# Fitting a helical minibinder to a DUF3298 domain

A surface made of β-strands poses an awkward chemical problem. Greasy side chains, charged groups and backbone polar atoms lie close together, and a binder that covers one kind of chemistry has to accommodate its neighbours too. Here that surface belongs to a DUF3298 domain-containing protein from Anaerotignum sp., and the binder is a 77-residue miniprotein with two helices joined by a loop.

Target sequence: DKDIQVYVDYDVKSETNDQVSFVLKAYNNMVSADYIYECFNVDLKDNSEITLEELLGPDYIDIVNESIKKQIAADDSGLYFDEDMGGFTTITPETKFYINEAGNPVIVF

Starting binder: MSESERIKEKALEEAAAKFQRAFDEIAEELRKALKKMGISDDSREFILKLFADGFEKQGKEFLAELEKVYDEYEEED

Co-folded model of the target and the binder:
């Protein structure tokens, strides 16, 4: 039996007068090799969560899927295959994302 | 209850306590940061609620996964 270690933190990804994006990070040494994230994107004008659909419109799933698939296809620093990215099919409405300082959504897997 | 079940229950309670203490510390830091950013009282309450809800979700998932780890040890023994 090993001592259980738990680490919780947050990170503010972007902030404007009208909007804040931040993540909750959590780790424990018994079940996780890396941090587990929850993402929050807040409209400060009406205290609501911002969705990918609000950012990108009703076609957001296709837009993001095409962007991710293009990045996967282009992620070849030569002639190797990235096994960690094999198996991607689609995002869903529950897909985690934060908004960066340029105002663009960044998908968190 | 068996000794292995008592050990598992104690470990889960200890893990939950550690997770809660870590969250309480970080939540206070977030509250201070939001205030320093000039975010309104109403918006800070909303944001802290979202943070607490996210913590509750992660805590439940963490404890469920930890319970699986202990159950696997029992099967191996």
């Amino acid at each position: 039996d090993k001592d259980i270690q738990v680490y919780v933190d947050y990170d503010v990804k972007s902030e404007t007068n009208d909007q804040v994006s931040f993540v909750l990070k959590a780790y424990n040494n018994m079940v996780s090799a890396d941090y587990i994230y929850e993402c929050f994107n807040v409209d400060l004008k009406d205290n609501s969560e911002i969705t990918l659909e609000e950012l990108l419109g009703p076609d957001y799933i296709d837009i993001v899927n095409e962007s991710i698939k293009k990045q996967i296809a282009a992620d070849d620093s030569g002639l190797y295959f990235d096994e960690d990215m094999g198996g991607f099919t689609t995002i869903t409405p529950e897909t985690k994302f934060y908004i960066n300082e340029a105002g663009n959504p960044v998908i968190v897997f | 209850m068996s000794e292995s079940e008592r050990i598992k229950e104690k470990a889960l309670e200890e893990a939950a306590a550690k997770f809660q203490r870590a969250f309480d510390e970080i939540a206070e830091e977030l509250r201070k940061a939001l205030k320093k950013m000039g975010i309104s009282d109403d918006s800070r309450e909303f944001i802290l609620k979202l943070f607490a809800d996210g913590f509750e979700k992660q805590g439940k998932e963490f404890l469920a996964e930890l319970e699986k780890v202990y159950d696997e040890y029992e099967e191996e023994d």

All structures and outcomes here are computed predictions, plausible but untested by experiment. Each mutant is made from the working design, the best binder so far, and compared with it.

## L30D

Binding of the target after L30D is predicted to deteriorate. The binder's Leu30, in helix 1, rests against target Tyr10. Aspartate still reaches that ring, but probably pays a price for holding a charge against it. Binder Phe19 also loses target Val8 and Ala26, while Ile26 gives way to Ala33 as a binder contact for Tyr10. The leucine stays.

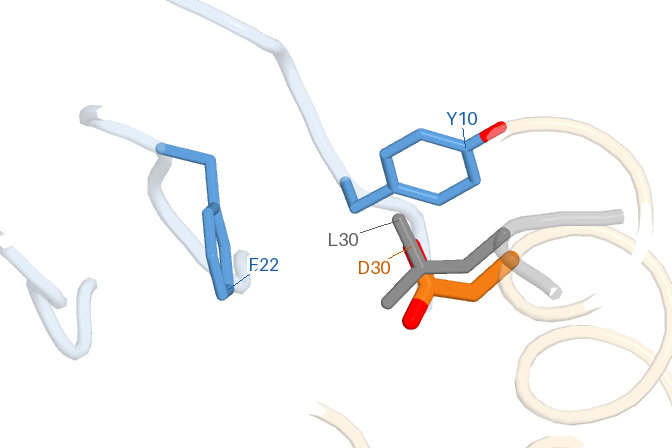
L30D beside target Tyr10 and Phe22, with the old side chain in gray, the new one in orange and target residues in blue. Only one of the repeated predictions is pictured each time, with dashes for its possible hydrogen bonds; the discussion ignores those that don't recur across predictions.

## F19L

Predicted binding strength for the F19L mutant seems higher than for the working design. In helix 1, the binder's Phe19 lies against target Val6, Val8 and Ala26, whereas leucine only brushes the two valines.

The smaller side chain may let the helices settle differently. Binder Leu30 now reaches target Phe22, binder Phe51 reaches target Phe40, and binder Gln58 moves its hydrogen bond from the target's Ile36 backbone to Glu38, although some packing is lost elsewhere. F19L joins the working design.

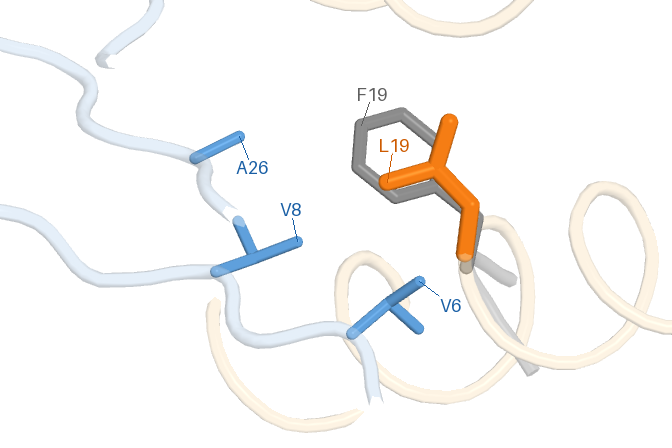
F19L with target Val6, Val8 and Ala26.

## K18H, F23W and F46M

Computed affinity following K18H, F23W and F46M turns out lower. Histidine at binder position 18 keeps the hydrogen bond to the target's Ile4 backbone but gives up lysine's salt bridge to Asp3. Tryptophan at 23 finds no lasting partner, where phenylalanine grazed target Val8. Methionine at 46 meets the same target residues as the old ring: Val42, Asn47 and Ser48. The lost salt bridge is one possible cause, but the three changes cannot be separated, and none is kept.

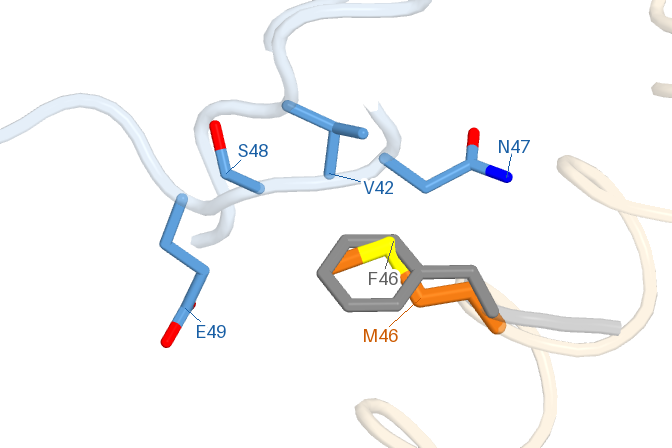
F46M with target Val42, Asn47, Ser48 and Glu49.

## I26V, F46G and F51D

Set against the working design, the mutant with I26V, F46G and F51D is predicted to bind far worse. Valine preserves the contacts of binder position 26 with target Val8, Asp9 and Tyr10. In helix 2, however, glycine leaves nothing to cover target Val42, Asn47 and Ser48. Aspartate at 51 only skims target Leu24 and Phe40, where phenylalanine engaged both, along with Tyr10 and Phe22. Removing two rings and putting a charge in a greasy patch probably explains the damage. All three are dropped.

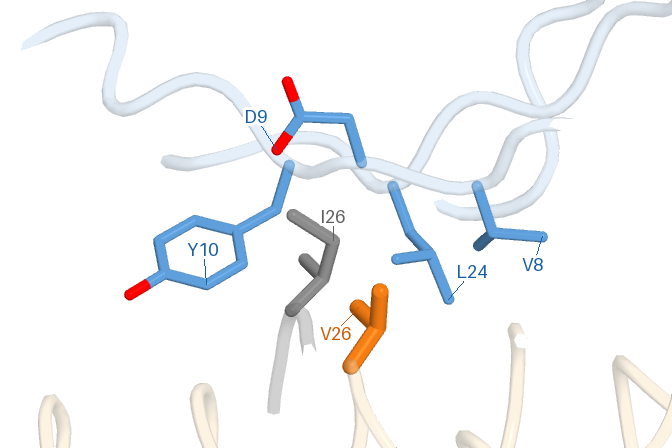
I26V with target Val8, Asp9, Tyr10 and Leu24.

## I47Q

Binding after I47Q is expected to deteriorate sharply. The binder's Ile47, in helix 2, sits on target Phe22 and Val42. With glutamine there, the binder cannot be placed reliably on the target, so its new contacts are unknown. A reasonable inference is that this hydrophobic spot offers an amide nothing to replace its hydrogen bonds with water. The isoleucine stays.

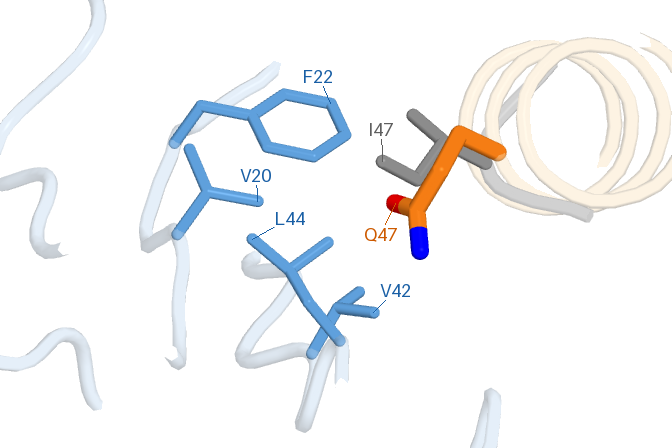
I47Q, laid onto the working design's pose, with target Val20, Phe22, Val42 and Leu44.

## E29Q

Modelled binding strength for the E29Q mutant seems level with the working design. Glutamate and glutamine at this helix 1 position both make only glancing contact with target Tyr10, so the charge appears to matter little. The binder keeps Glu29.

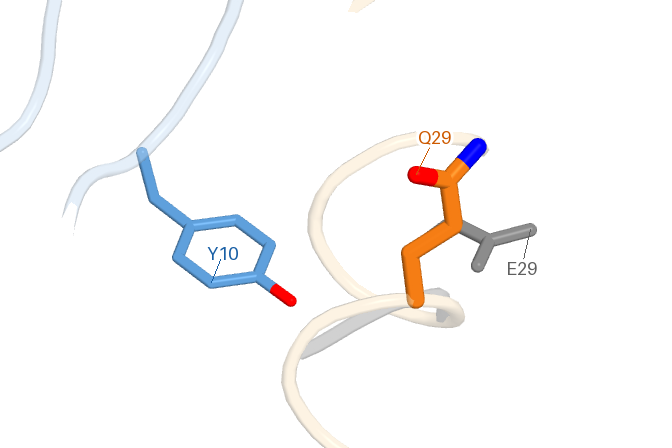
E29Q beside target Tyr10.

## L30H and V69A

Predicted affinity following L30H and V69A turns out much lower. Histidine at binder position 30 still meets target Tyr10 and Phe22, but the binder's Phe51 loses both. Alanine at 69 gives up faint contacts with target Met30 and Val31. A polar ring may be disturbing the aromatic cluster, which would agree with L30D, though V69A could contribute. Neither is kept.

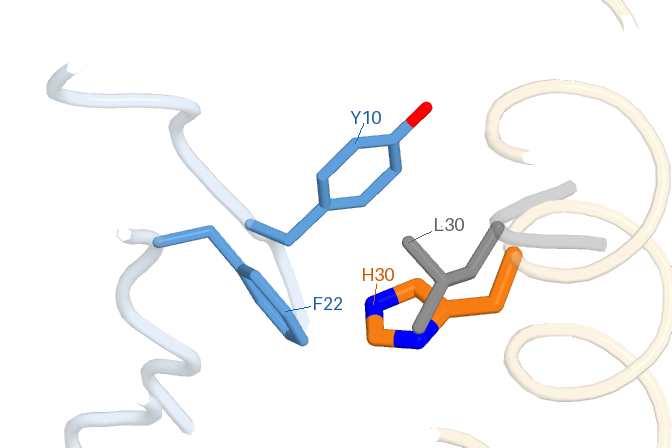
L30H with target Tyr10 and Phe22.

## D42R and L50T

Compared with the working design, D42R with L50T gives worse predicted binding. Binder position 42 hardly reaches target Asn47 with either charge. At 50, threonine retains leucine's partners, target Phe40 and Glu49, so the contacts alone do not explain the drop. A shorter, more polar side chain may cover that ring less well. Both changes are set aside.

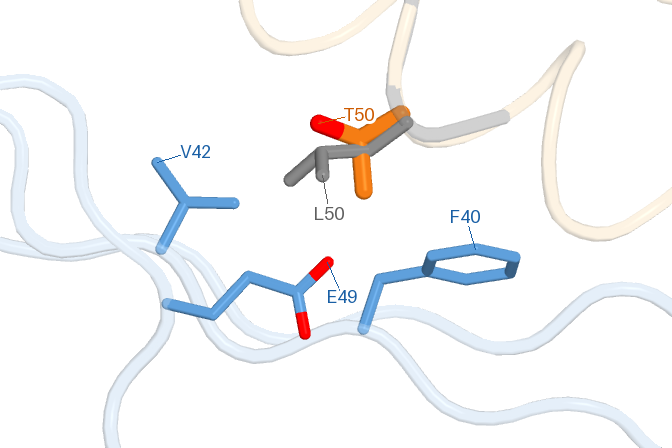
L50T with target Phe40, Val42 and Glu49.

## A33F and Q58L

Binding of the target after A33F and Q58L is predicted to improve. The binder's Ala33 only grazes target Tyr10, while phenylalanine reaches target Val12, taking over that contact from binder Met37.

In helix 2, binder Gln58 touches target Ile36 and hydrogen-bonds to Glu38. Leucine sacrifices the bond, stays against both residues and adds target Leu24, Ala26 and Tyr37. Binder Phe55 also settles onto Leu24. Broader nonpolar packing plausibly outweighs the lost hydrogen bond, though neither change is tested alone. Both enter the working design.

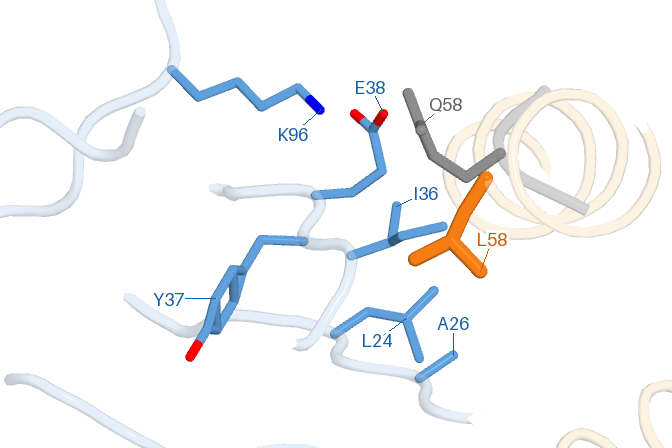
Q58L with target Leu24, Ala26, Ile36, Tyr37, Glu38 and Lys96.

## L30A, F46Y and F55Y

Computed binding strength for the mutant carrying L30A, F46Y and F55Y seems lower than for the working design. Alanine at binder position 30 keeps target Tyr10 but falls short of Phe22. Tyrosine at 46 preserves the old ring's contacts, and tyrosine at 55 adds target Val8 and a hydrogen bond to the Asp9 backbone. These gains may be too small to offset thinner packing, which includes binder Phe51 losing target Phe40. The working design is unchanged.

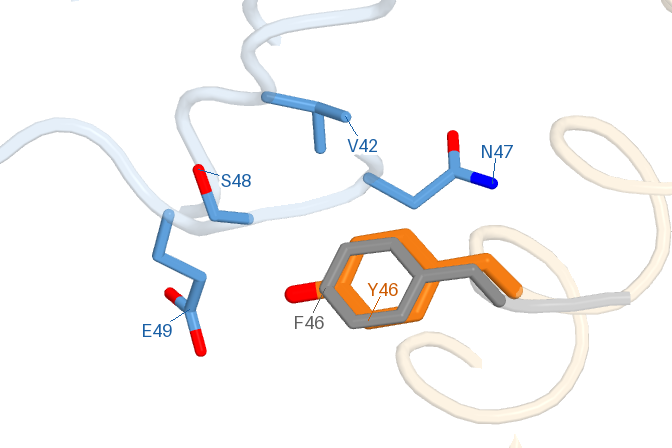
F46Y with target Val42, Asn47, Ser48 and Glu49.

## F23Y, I39D and G54A

Modelled affinity following F23Y, I39D and G54A turns out far lower. Tyrosine at binder position 23 loses phenylalanine's contact with target Leu24. In the binder's loop, aspartate replaces isoleucine against target Leu44, setting a charge on a hydrocarbon. Alanine at 54 presses a methyl group onto target Glu38 and Phe40, which glycine scarcely touched.

That methyl might lift helix 2, since binder Phe55, Leu58 and Glu61 each lose a contact. Any of the three changes could be costly, and none goes forward.

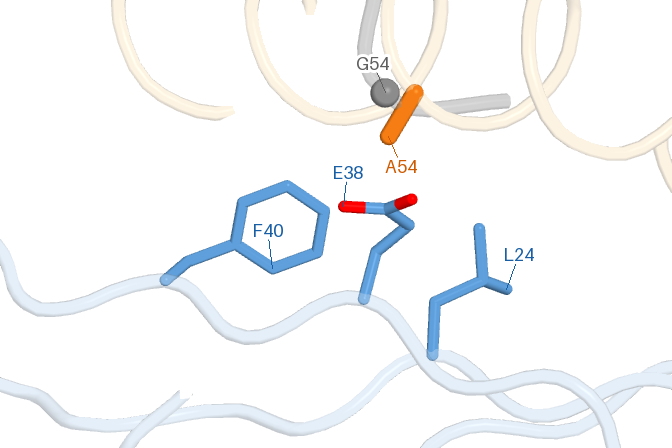
G54A with target Leu24, Glu38 and Phe40.

## K18L

Next to the working design, K18L is predicted to bind equally well. The binder's Lys18 hydrogen-bonds to the backbone of target Ile4 and leans on Val6. Leucine cannot make that bond but nestles against both residues, apparently an even trade. The lysine remains.

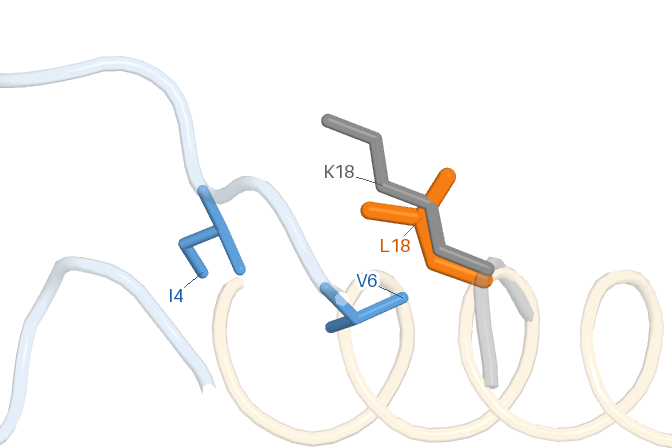
K18L with target Ile4 and Val6.

## I26L, L50V and F55L

Binding after I26L, L50V and F55L is expected to weaken. Each binder position keeps its target partners: Val8, Asp9 and Tyr10 for 26, Phe40 and Glu49 for 50, and Leu24 for 55. A few contacts even appear elsewhere, so there is no obvious culprit. Altered branching and smaller side chains may fit the same neighbours less snugly. These changes are dropped.

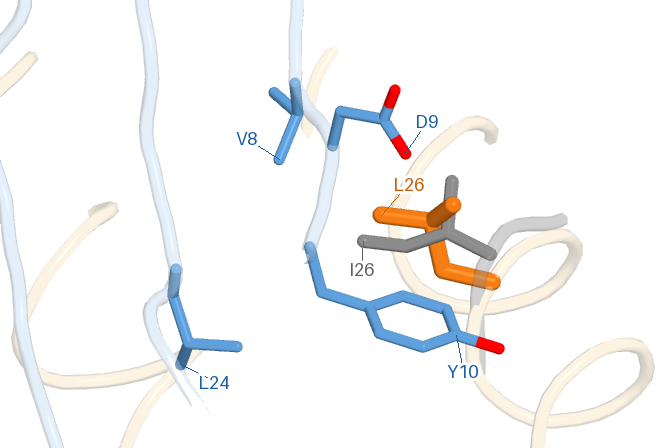
I26L with target Val8, Asp9, Tyr10 and Leu24.

## I39L and F46Y

Predicted binding strength with I39L and F46Y seems on a par with the working design. Leucine in the binder's loop covers target Leu44 as isoleucine does. Tyrosine at 46 keeps the ring's contacts and adds a hydrogen bond to the backbone of target Glu49, which may merely replace one to water. The pair is tolerated but not adopted.

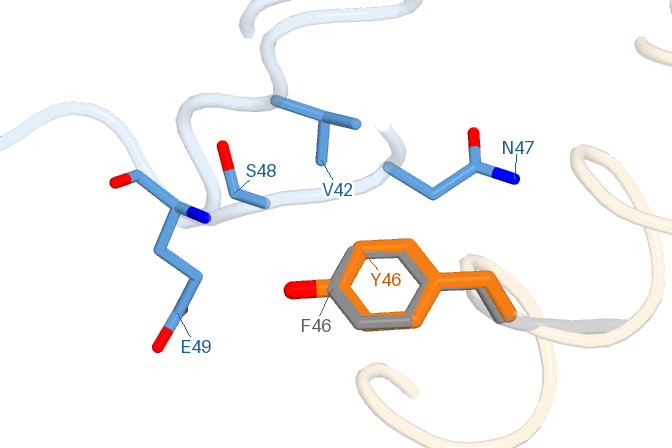
F46Y beside target Val42, Asn47, Ser48 and Glu49.

## F62M, E65Q and L66I

Computed affinity following F62M, E65Q and L66I turns out higher. All three lie late in helix 2. Methionine at binder position 62 keeps target Ala26, Tyr27, Asn28 and Ile36 while letting go of Val6. Glutamine at 65 only skims target Val31, on which glutamate rested. At 66, isoleucine meets target Asn28 in place of Met30 and Val31.

The contacts do not readily explain the gain. Flexible methionine may fit better, or removing a negative charge may help near an acidic target. All three are carried forward.

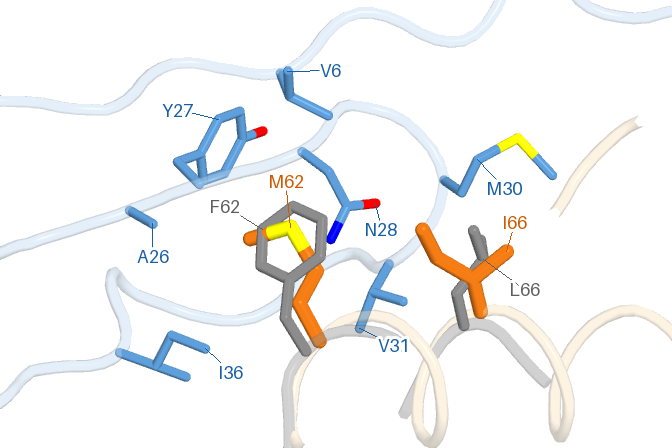
F62M and L66I with target Val6, Ala26, Tyr27, Asn28, Met30, Val31 and Ile36.

## K57R

Against the working design, K57R comes out equivalent in predicted binding. Lysine and arginine at this helix 2 position both lie along target Glu38 and form a salt bridge with it, so either positive group seems to serve. The binder keeps Lys57.

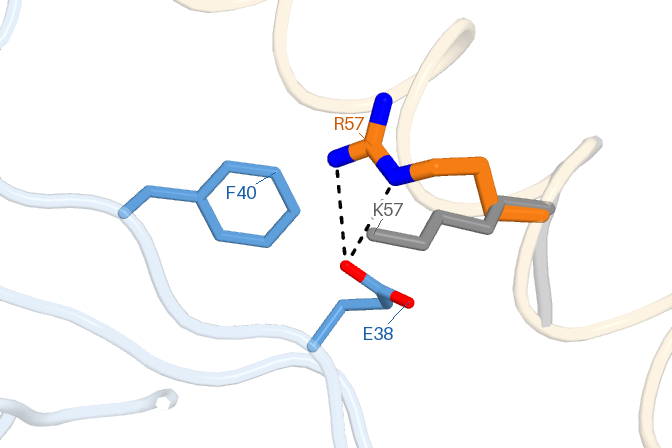
K57R with target Glu38 and Phe40.

## The resulting binder

The best design overall carries F19L, A33F, Q58L, F62M, E65Q and L66I. It is predicted to bind far better than the starting binder, with a confidently modelled interface.

Final binder: MSESERIKEKALEEAAAKLQRAFDEIAEELRKFLKKMGISDDSREFILKLFADGFEKLGKEMLAQIEKVYDEYEEED

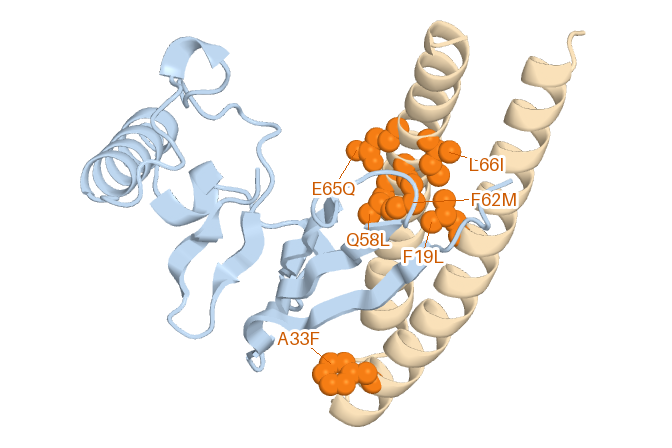
The whole final complex, with the target in pale blue, the binder in pale orange and side chains that differ from the start as orange spheres.

## What this target wants

The predictions favor a continuous hydrophobic face across the target's strands. At its centre, binder Leu30, Ile47 and Phe51 surround target Phe22 and between them cover Tyr10, Leu24, Phe40 and Val42. Around these, the favored binder has isoleucine at 26, leucine at 50, phenylalanine at 55, isoleucine or leucine at 39, and phenylalanine or tyrosine at 46, although much of that evidence comes from combined changes.

Size appears to need local tuning. Leucine is favored over phenylalanine at binder position 19, while Phe33 with Leu58 is favored as a pair, and Met62, Gln65 and Ile66 as a group. The edges look more forgiving, accepting lysine or leucine at 18, glutamate or glutamine at 29, and lysine or arginine at 57 opposite target Glu38.

The predictions argue most directly against aspartate at binder position 30 and glutamine at 47. With less certainty, they also discourage negative charge at 39 or 51, smaller side chains at 30, 46 or 50, and added bulk at Gly54. On this surface, an extra hydrogen bond is not expected to make up for lost nonpolar packing.